The target is ATP synthase subunit delta from Bacteria, part of the stalk that helps hold the enzyme's two halves together. The sequence used here may be one domain of it. The binder is a nanobody, numbered sequentially along the chain shown, so the numbers may differ from standard antibody schemes.

Target sequence: MKYVLLASRYVKAFSNCFDSDSDKISQLSILADVISKVYLEKGVVDMINDPTVTSSKKFSVLSLYVPSGNKMLTNFLSLLIQKDRFFLLDDMATIVESMIYDLKKEVPATVYSSVSLQPKDKQTILAYLKSYFKKDVDLKMIVDESILAGVKVEANNTVFDATLDNSLKNLKLAFQ

Starting nanobody sequence: EVQLVESGGGLVQAGGSLRLSCVASGIDISIYDMAWYRQPPGNERDWVATIGIVKTEYADSVKGRFTVSRDNAKNTLYLQMNSLEPEDTATYYCWDQKRDIWGQGTLVTVSS

A model of the two together, with the target as the first chain:
């Protein structure tokens, strides 16, 4: 079982160190960048999880990923190492991303299609989703040749699954 | 005002490498999805890769050969292209997905 609830508590505690939503977004994005870069390096992950490696050594390596002068993020990562909870970073990635979108008041949406969509199709999908969620939408386009229905849109655990022709027609009708 | 400026294109032999840069201004690329697209001569733009806040996705045709990264301090998006093939010849664009803003493009020519 993943440690999503524990990871959520750590990320929430980190974000609560900052007062404004703008500061929270900025610091969460720096944390997200650190997580992303650490997981590019399998040797770094293995070293940090190795109990025979000193906390001082683990910290010196992690500090390479932290922007200079960011004491709060440095202290947060040090705490995770000290508590032997670095394994929570895997669960934190999704939580950090979700919190950033919540603070931006935007809905992340992913469009899967078998071929690259034209700009007009993207704009139609975007207009529909903005109307459906009554929020601004951050649309990510992905080409996935295994798509059976032609176009699939995933946003906030909602799936809109339709063929390319039918999805355009159905989205236009939804604005009636 | 949001501006995206690509650079690093050029002529390279098959099997070679290039690194493209996209310098952004007027937008914080660390909190938005950014993408690389390419337009082969006489064709429409094709998706290459997307870098999200945490995760990066690649088109099957470039997976394992291309790597997207960014330097948040320089507000710059990178595309490292290795093992280049003649079919990689295209104008490469970076794209602010949310605002639908494109850079001017940088031409990559891969000779056989």
């Amino acid at each position: 079982m993943k440690y999503v609830l524990l990871a959520s508590r750590y990320v929430k505690a980190f974000s609560n160190c900052f007062d404004s939503d703008s500061d929270k977004i900025s610091q969460l994005s720096i944390l997200a960048d650190v997580i992303s870069k650490v997981y590019l390096e399998k040797g770094v992950v293995d070293m940090i999880n190795d109990p025979t490696v000193t906390s001082s050594k683990k910290f010196s390596v992690l500090s390479l990923y932290v922007p200079s002068g960011n004491k709060m993020l440095t202290n947060f990562l040090s705490l995770l190492i000290q508590k032997d909870r670095f394994f929570l970073l895997d669960d934190m990635a999704t939580i950090v991303e979700s919190m950033i979108y919540d603070l931006k008041k935007e809905v992340p949406a992913t469009v899967y299609s078998s071929v690259s969509l034209q700009p007009k199709d993207k704009q139609t999908i975007l207009a529909y989703l903005k109307s459906y969620f009554k929020k601004d939408v951050d649309l990510k386009m992905i080409v996935d040749e295994s798509i059976l229905a032609g176009v699939k849109v995933e946003a906030n655990n909602t799936v809109f699954d339709a063929t390319l022709d039918n999805s355009l027609k159905n989205l236009k009708l939804a604005f009636q | 005002e949001v501006q995206l400026v690509e650079s690093g294109g050029g002529l390279v032999q098959a099997g070679g490498s290039l690194r493209l840069s996209c310098v952004a201004s007027g937008i914080d690329i660390s909190i938005y999805d950014m993408a690389w697209y390419r337009q082969p001569p006489g064709n429409e733009r094709d998706w290459v890769a997307t870098i999200g806040i945490v995760k990066t996705e690649y088109a099957d045709s470039v997976k394992g050969r291309f790597t997207v990264s960014r330097d948040n301090a320089k507000n710059t998006l990178y595309l490292q292209m290795n093992s280049l093939e003649p079919e990689d010849t295209a104008t490469y664009y970076c794209w602010d997905q949310k605002r639908d803003i494109w850079g001017q493009g940088t031409l990559v020519t891969v000779s056989s």

The site combines helices, strands and loops. Target Ile25, Ala32, Ile100 and Tyr101 offer apolar and aromatic surface on helices. A strand running from Val137 to Val143 supplies backbone as well as side chains. Charges are scattered between them: Lys104, Lys122 and Lys140 are positive, while Glu97, Glu106 and Asp138 are negative. The nanobody reaches this surface with all three CDRs and some framework residues. Structures and binding outcomes alike are computed, the latter from how a structure prediction model scores each interface; nothing here is measured.

## Step 1: position 53

Problem: In CDR2 of the starting design, binder Ile53 lies against target Glu97, Ile100 and Tyr101. What happens with p.Ile53Val, which keeps the side chain apolar but shortens it?

Solution: The change is expected to reduce affinity sharply. The model settles on no reliable complex, so no new contacts can be read. Valine's smaller side chain probably fills this partly apolar spot less well. The starting design remains the running best.

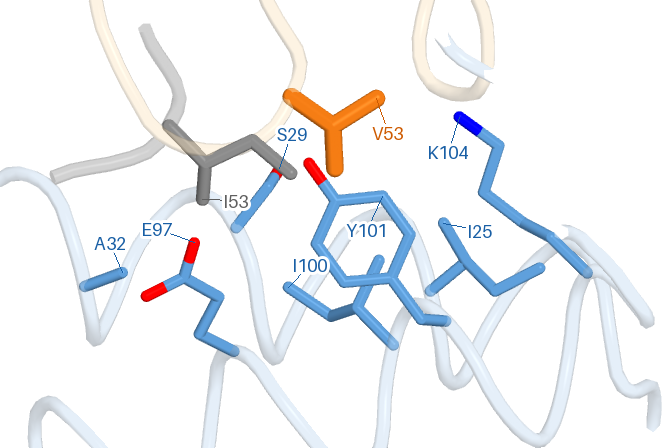
p.Ile53Val, with the old side chain in gray, the new one in orange and target residues including Glu97, Ile100 and Tyr101 in blue. Dashes in these pictures mark polar contacts in a single prediction; the description keeps to bonds found in a majority of the models.

## Step 2: position 57

Problem: Binder Glu57, also in CDR2, rests on target Ile142. How does p.Glu57Tyr, an aromatic ring in place of a charge, fare there?

Solution: Predicted binding is improved. Tyr57 now lies against both Lys140 and Ile142, and a broad ring likely suits apolar Ile142 better than a carboxylate does. The gain comes despite lost contacts elsewhere: Ser30's hydrogen bond to target Ser29, Tyr32's contact with Lys104 and Lys98's packing against Glu106. The change is carried forward in the running best.

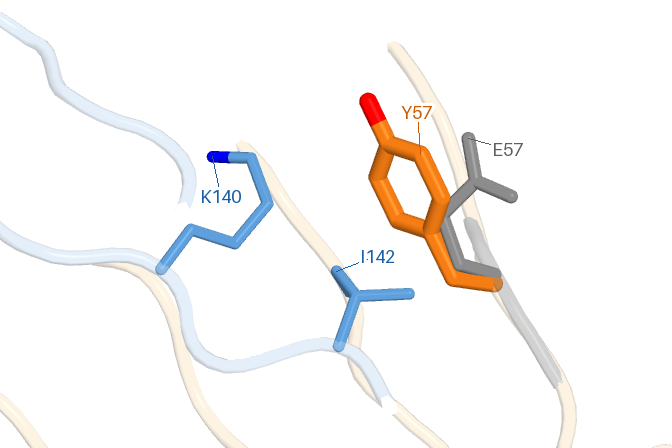
p.Glu57Tyr beside target Lys140 and Ile142.

## Step 3: positions 97 and 98

Problem: In CDR3, binder Gln97 touches target Leu139, bonds through its side chain to the Leu139 backbone, and uses its own backbone to bond to Lys122. Its neighbor Lys98 forms salt bridges with Glu106 and Asp136. Can two aromatics, p.Gln97Tyr/p.Lys98Trp, take over?

Solution: A steep loss of affinity is expected, with no dependable placement of the nanobody from which to read contacts. Tryptophan cannot replace lysine's charge pairing with the acids, which may contribute, but the two changes cannot be separated. The running best stays as it was.

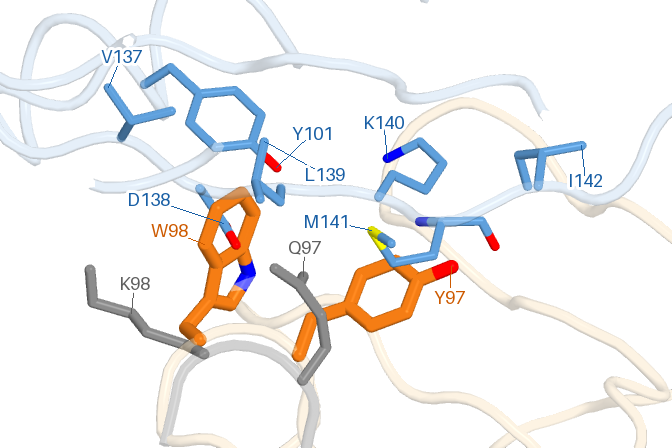
p.Gln97Tyr/p.Lys98Trp laid onto the earlier design's pose, near target residues including Asp138, Leu139 and Lys140.

## Step 4: positions 33 and 53

Problem: Binder Asp33, in CDR1, forms a salt bridge with target Lys140 but also sits close to Asp138, a like charge. Ile53 still covers Glu97, Ile100 and Tyr101. What does p.Asp33His/p.Ile53Leu do?

Solution: Predicted binding is essentially unchanged. His33 hydrogen-bonds to Glu97 and Tyr101, touches Asp138 and Lys140, and makes a backbone hydrogen bond to Asp138. Leu53 keeps all three of Ile53's contacts, plausibly because the two side chains are similar in size. Val54 also gains contacts with Ile35 and Ser36. Any opposing effects within the pair stay hidden, and neither change is kept.

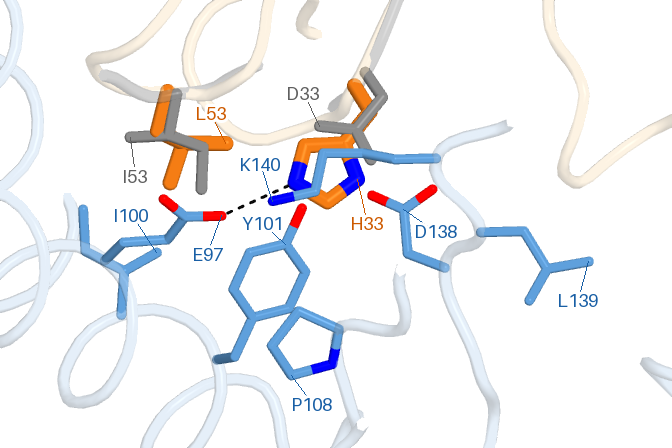
p.Asp33His/p.Ile53Leu, with target residues including Glu97, Tyr101, Asp138 and Lys140.

## Step 5: position 50

Problem: Binder Thr50, in CDR2, leans on target Lys140. Does p.Thr50Ser, which removes one methyl group, matter?

Solution: Hardly: affinity is expected to stay about the same. Ser50 makes only slight contact with Met141 and Ile142. The methyl group seems to contribute little here. Threonine stays in the running best.

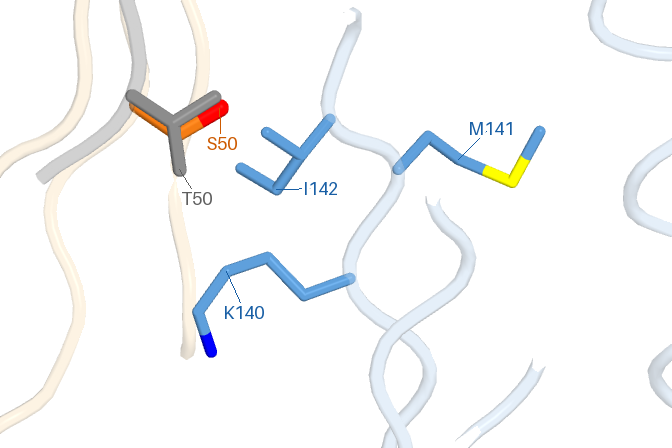
p.Thr50Ser near target Lys140, Met141 and Ile142.

## Step 6: position 33

Problem: Binder Asp33 is again the residue in question, paired with target Lys140 yet close to Asp138. What follows from p.Asp33Tyr, made alone?

Solution: This change is expected to enhance affinity. Tyr33 spreads over Pro108, Asp138, Leu139 and Lys140, hydrogen-bonds to Lys140, and makes a backbone hydrogen bond to Asp138. A likely reason is that the large, neutral ring adds contact while removing a negative charge from beside Asp138. Tyr33 joins Tyr57 in the running best.

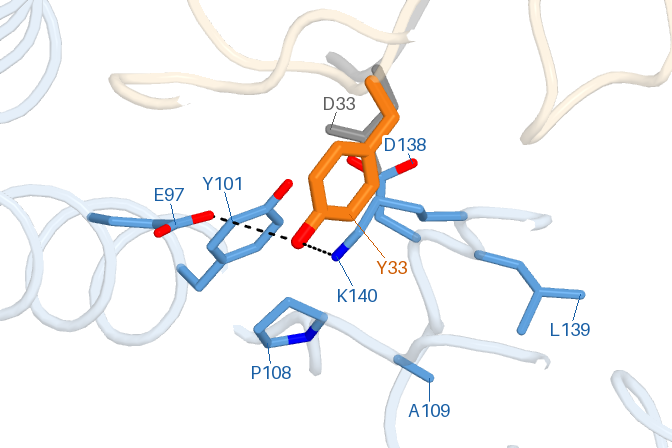
p.Asp33Tyr, with target residues including Pro108, Asp138, Leu139 and Lys140.

## Step 7: position 100

Problem: Binder Asp100, in CDR3, makes only light contact with target Pro119 and Lys122. Is p.Asp100Thr tolerated at such a sparse spot?

Solution: Predicted binding is sharply reduced, and the model gives no trustworthy complex. The few contacts made by Asp100 do not explain so large a drop. Loss of a negative charge near Lys122 is one possibility. The running best keeps Asp100.

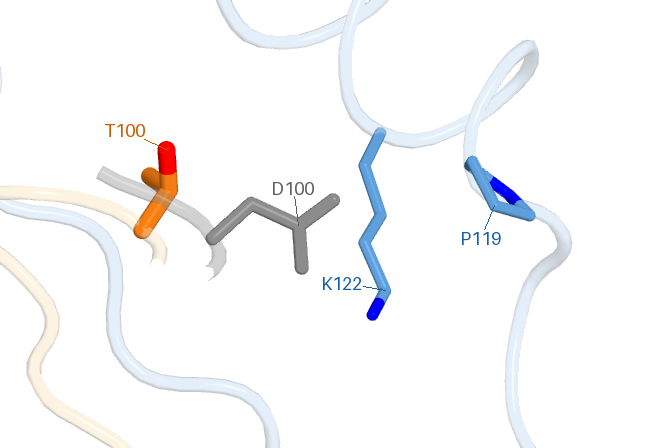
p.Asp100Thr laid onto the earlier design's pose, near target Pro119 and Lys122.

## Step 8: positions 32 and 97

Problem: Binder Tyr32, in CDR1, lightly touches target Tyr101, Lys104, Glu106 and Asp138. Gln97 now lies against Lys140, and its side chain bonds to the Met141 backbone. What is the effect of p.Tyr32Val/p.Gln97Glu?

Solution: Affinity is expected to fall sharply. Val32 still grazes Tyr101, Lys104 and Asp138, but no longer Glu106. Glu97 keeps Gln97's contacts and adds a backbone hydrogen bond to Lys122, while Tyr33 loses its backbone bond to Asp138. These modest shifts do not account for the size of the loss, and the pair does not reveal which change is responsible. Neither is retained.

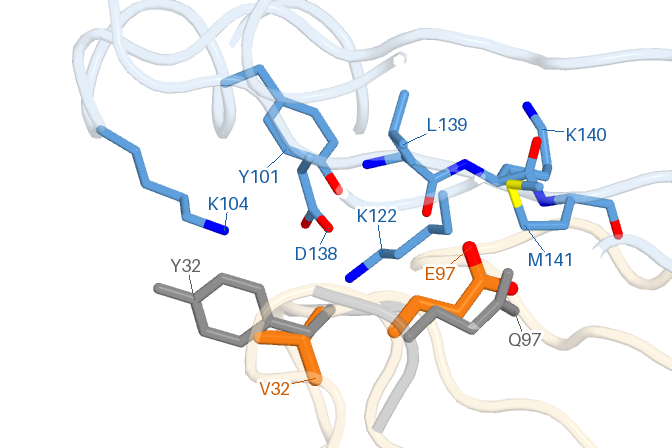
p.Tyr32Val/p.Gln97Glu, with target residues including Lys104, Lys122, Asp138 and Lys140.

## Step 9: position 53 again

Problem: Binder Ile53 still covers target Glu97, Ile100 and Tyr101, but its surroundings now include Tyr33 and Tyr57. How does p.Ile53Val behave in this setting?

Solution: Predicted binding is reduced, though less severely than in the starting design. Val53 touches only Glu97, and Tyr33's backbone hydrogen bond to Asp138 disappears. The shorter side chain probably leaves Ile100 and Tyr101 less well covered. Isoleucine stays.

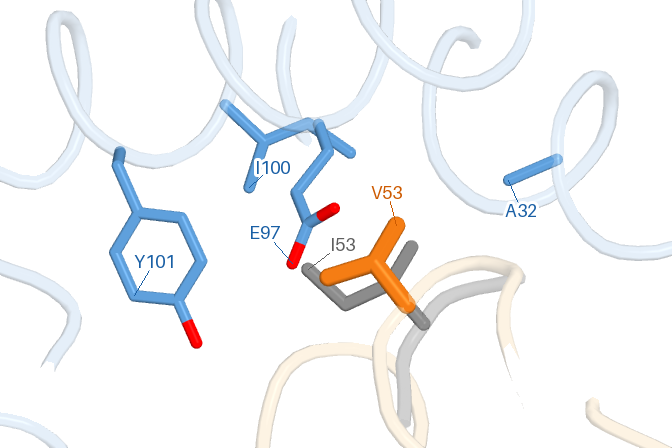
p.Ile53Val near target Ala32, Glu97, Ile100 and Tyr101.

## Step 10: positions 32 and 100

Problem: In the running best, binder Tyr32 has light contacts with target Tyr101, Lys104, Glu106 and Asp138, and Asp100 with Pro119 and Lys122. What does p.Tyr32Val/p.Asp100Thr do?

Solution: A large reduction in affinity is expected, again without a dependable complex. Thr100 alone gave the same result in this background, so Val32 evidently does not rescue it; whether Val32 adds harm cannot be told. The running best is untouched.

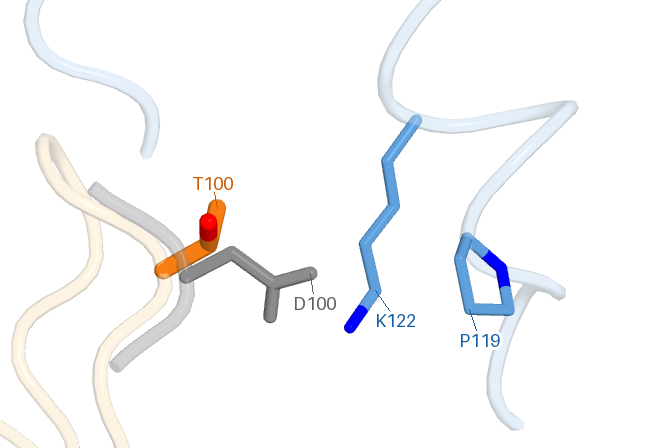
p.Asp100Thr, from the paired change with p.Tyr32Val, laid onto the earlier design's pose near target Pro119 and Lys122.

## Step 11: position 100

Problem: Can binder Asp100, lightly placed by target Pro119 and Lys122, give way to p.Asp100Asn, a side chain of nearly the same size but without the charge?

Solution: Predicted binding drops sharply. Asn100 makes slight contact with Pro119 and Gln123, and Tyr33 gains a contact with Glu97. Because size barely changes, the lost negative charge is the likelier cause, although the contacts themselves are too light to prove it. Asp100 remains in the running best.

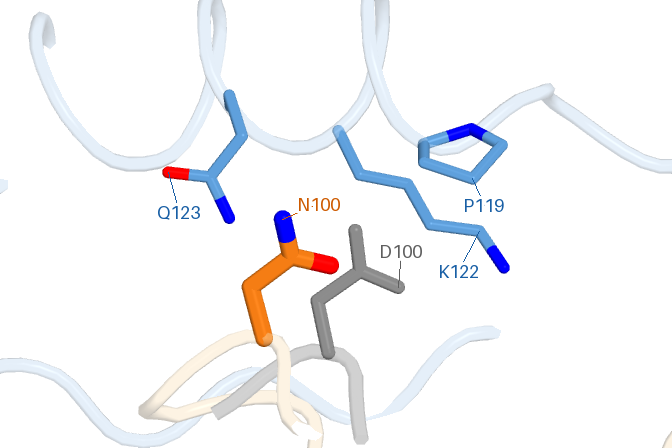
p.Asp100Asn near target Pro119, Lys122 and Gln123.

## Step 12: positions 97 and 100

Problem: Binder Gln97 lies on target Lys140 and bonds through its side chain to the Met141 backbone; Asp100 grazes Pro119 and Lys122. What if both change, p.Gln97Glu/p.Asp100Thr, so that the acid sits at 97 instead of 100?

Solution: The pair is expected to enhance affinity greatly. Glu97 forms a salt bridge with Lys122 and lies against Lys122, Leu139 and Lys140, while Thr100 rests on Gln123. Tyr32 gains contacts with Glu106 and Asp138, and Tyr37 a hydrogen bond to Lys122. Lys98's salt bridge with Glu106 and Trp95's contact with Lys122 are lost. An acid facing Lys122 from position 97 probably helps, but the credit belongs to the pair: Thr100 alone fared badly, and Glu97 has not been tried alone. Both enter the running best.

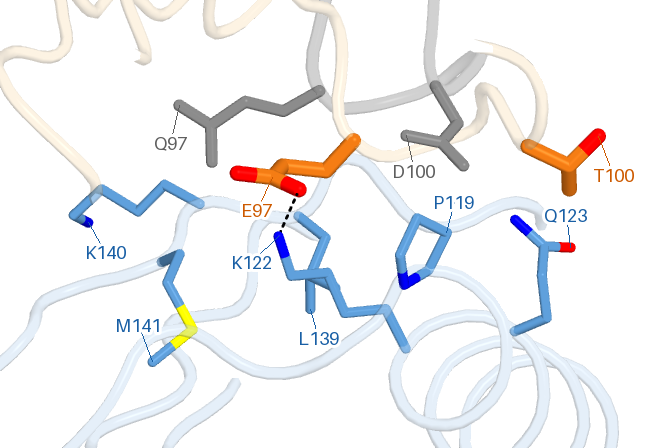
p.Gln97Glu/p.Asp100Thr, with target residues including Lys122, Gln123, Leu139 and Lys140.

## Step 13: position 53

Problem: Binder Ile53 keeps its place against target Glu97, Ile100 and Tyr101. Could p.Ile53Lys exploit the nearby acid?

Solution: Affinity is expected to be much reduced, and no reliable complex emerges. Any attraction to Glu97 does not appear to repay placing a charge beside apolar Ile100. The running best retains isoleucine.

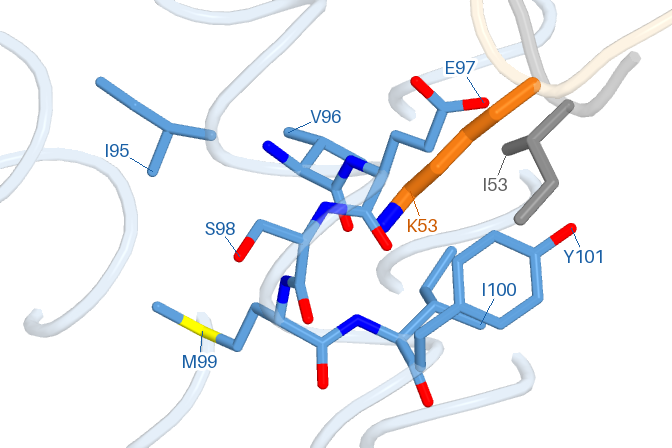
p.Ile53Lys laid onto the earlier design's pose, near target residues including Glu97, Ile100 and Tyr101.

## Step 14: positions 32 and 57

Problem: Binder Tyr32 now lies against target Lys104, Glu106 and Asp138 and hydrogen-bonds to Glu106; Tyr57 covers Lys140 and Ile142. What do two basic residues, p.Tyr32Arg/p.Tyr57Lys, bring?

Solution: Predicted binding is reduced. Arg32 has only slight contact with Tyr101, Lys104 and Asp138, and Lys57 touches Ile142 alone. Thr50 gains a side-chain bond to the Met141 backbone, but Tyr33 loses its hydrogen bond to Lys140, and Trp95 and Trp102 lose Pro119. Added positive charge near Lys104 and Lys140 is a plausible cause, though the two changes cannot be judged separately. Both tyrosines stay.

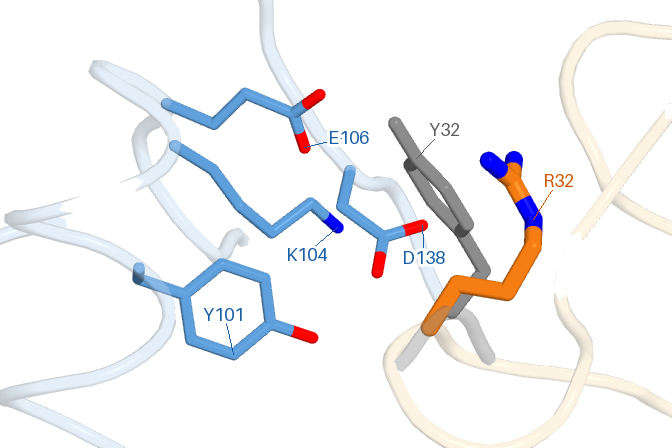
p.Tyr32Arg, from the paired change with p.Tyr57Lys, near target Tyr101, Lys104, Glu106 and Asp138.

## Step 15: position 33

Problem: Binder Tyr33 covers target Pro108, Asp138, Leu139 and Lys140, with hydrogen bonds to Asp138 and Lys140. How does p.Tyr33Asp, the starting residue, perform in the present background?

Solution: It is expected to reduce affinity greatly. Asp33 regains its salt bridge with Lys140 but touches nothing else. Lys98 recovers salt bridges with Glu106 and Asp136, yet Ile31 loses Ile100 and Lys104, and Tyr32 loses its bond to Glu106. One salt bridge probably cannot replace the ring's wider contact. Tyr33 is kept.

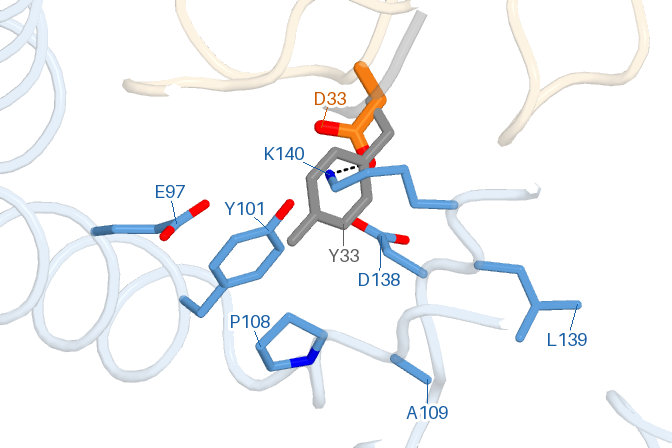
p.Tyr33Asp, with target residues including Pro108, Asp138, Leu139 and Lys140.

## Step 16: position 33

Problem: Is p.Tyr33Arg, long and positively charged, a workable substitute for binder Tyr33 on target Pro108, Asp138, Leu139 and Lys140?

Solution: Predicted binding is again far lower, even though Arg33 is richly connected. It forms a salt bridge with Asp138, bonds to Thr110 and to the backbones of Ala109 and Asp138, and touches Glu97, Tyr101, Pro108 and Lys140. Meanwhile Tyr32 loses Asp138, Tyr57 loses Lys140 and Trp95 loses Pro119. Crowding a positive charge against Lys140 may be costly, but the contacts alone do not explain the result. The running best does not change.

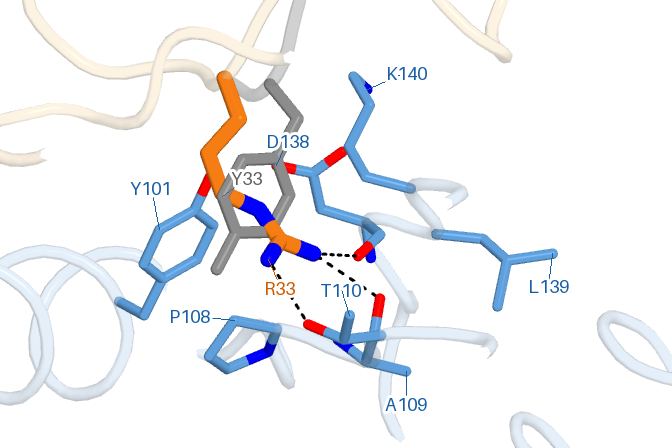
p.Tyr33Arg, with target residues including Ala109, Thr110, Asp138 and Lys140.

## Step 17: position 97

Problem: Binder Glu97 holds a salt bridge with target Lys122 and lies against Leu139 and Lys140. Can p.Glu97Phe trade that charge for aromatic surface?

Solution: A severe loss of affinity is expected, with no credible complex to inspect. Phenylalanine cannot pair with Lys122, which is the simplest explanation. Glu97 stays in the running best.

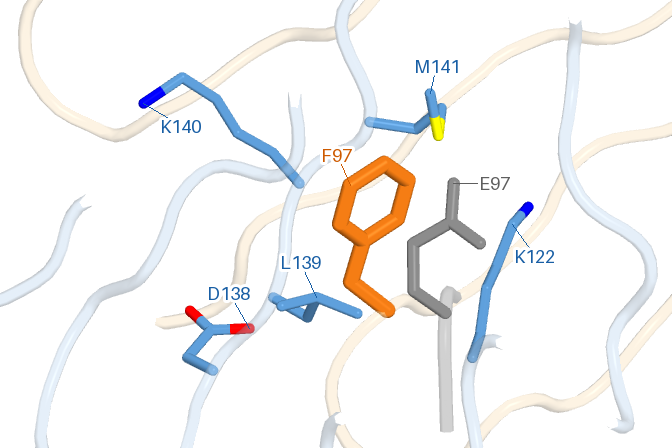
p.Glu97Phe laid onto the earlier design's pose, near target residues including Lys122, Leu139 and Lys140.

## Step 18: position 33

Problem: Binder Tyr33 still bridges target Pro108, Asp138, Leu139 and Lys140. What becomes of the interface with p.Tyr33Lys?

Solution: Affinity is expected to fall steeply, and the model offers no reliable arrangement. As with arginine, a positive charge near Lys140 is a likely problem, and the aromatic ring is gone. The running best keeps tyrosine.

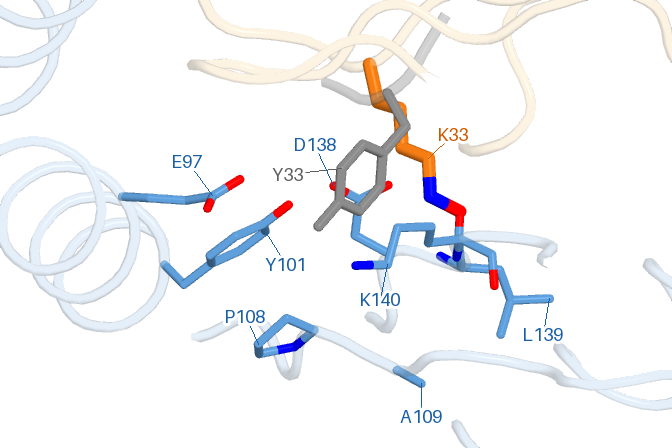
p.Tyr33Lys, with target residues including Pro108, Asp138, Leu139 and Lys140.

## What this target wants from a binder

The overall best design carries p.Asp33Tyr/p.Glu57Tyr/p.Gln97Glu/p.Asp100Thr. Its predicted binding is far better than the starting design's, and its modelled interface is confident; real binding remains unknown.

Final nanobody sequence: EVQLVESGGGLVQAGGSLRLSCVASGIDISIYYMAWYRQPPGNERDWVATIGIVKTYYADSVKGRFTVSRDNAKNTLYLQMNSLEPEDTATYYCWDEKRTIWGQGTLVTVSS

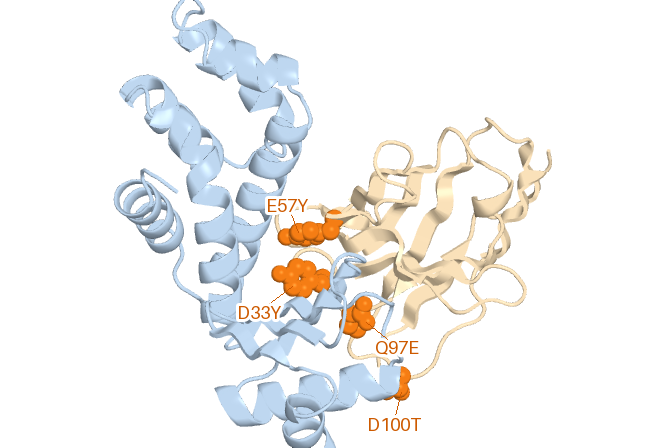
The whole final complex, with the target in pale blue, the binder in pale orange and the side chains that differ from the start as orange spheres.

The predictions favor a neutral aromatic at binder position 33, where tyrosine covers target Pro108, Leu139 and Lys140. Aspartate, arginine and lysine all fare far worse there in the final background; histidine was tried only alongside another change, with no net gain. Position 57 also favors tyrosine over glutamate, against Lys140 and Ile142.

Position 53 calls for a full-sized apolar side chain against Ile100 and Tyr101. Isoleucine serves well, leucine appears tolerable in its one paired test, and valine or lysine is best avoided.

Near Lys122, the predictions favor an acid at position 97 together with threonine at 100. With glutamine at 97, replacing Asp100 is harmful, so these positions should be considered together. Tyr32 is worth keeping, though its replacements were always tested in pairs. Thr50 tolerates serine.

More broadly, avoid adding positive charge beside Lys140, and do not judge a change by its contacts alone: Arg33 makes many and is still predicted to bind poorly.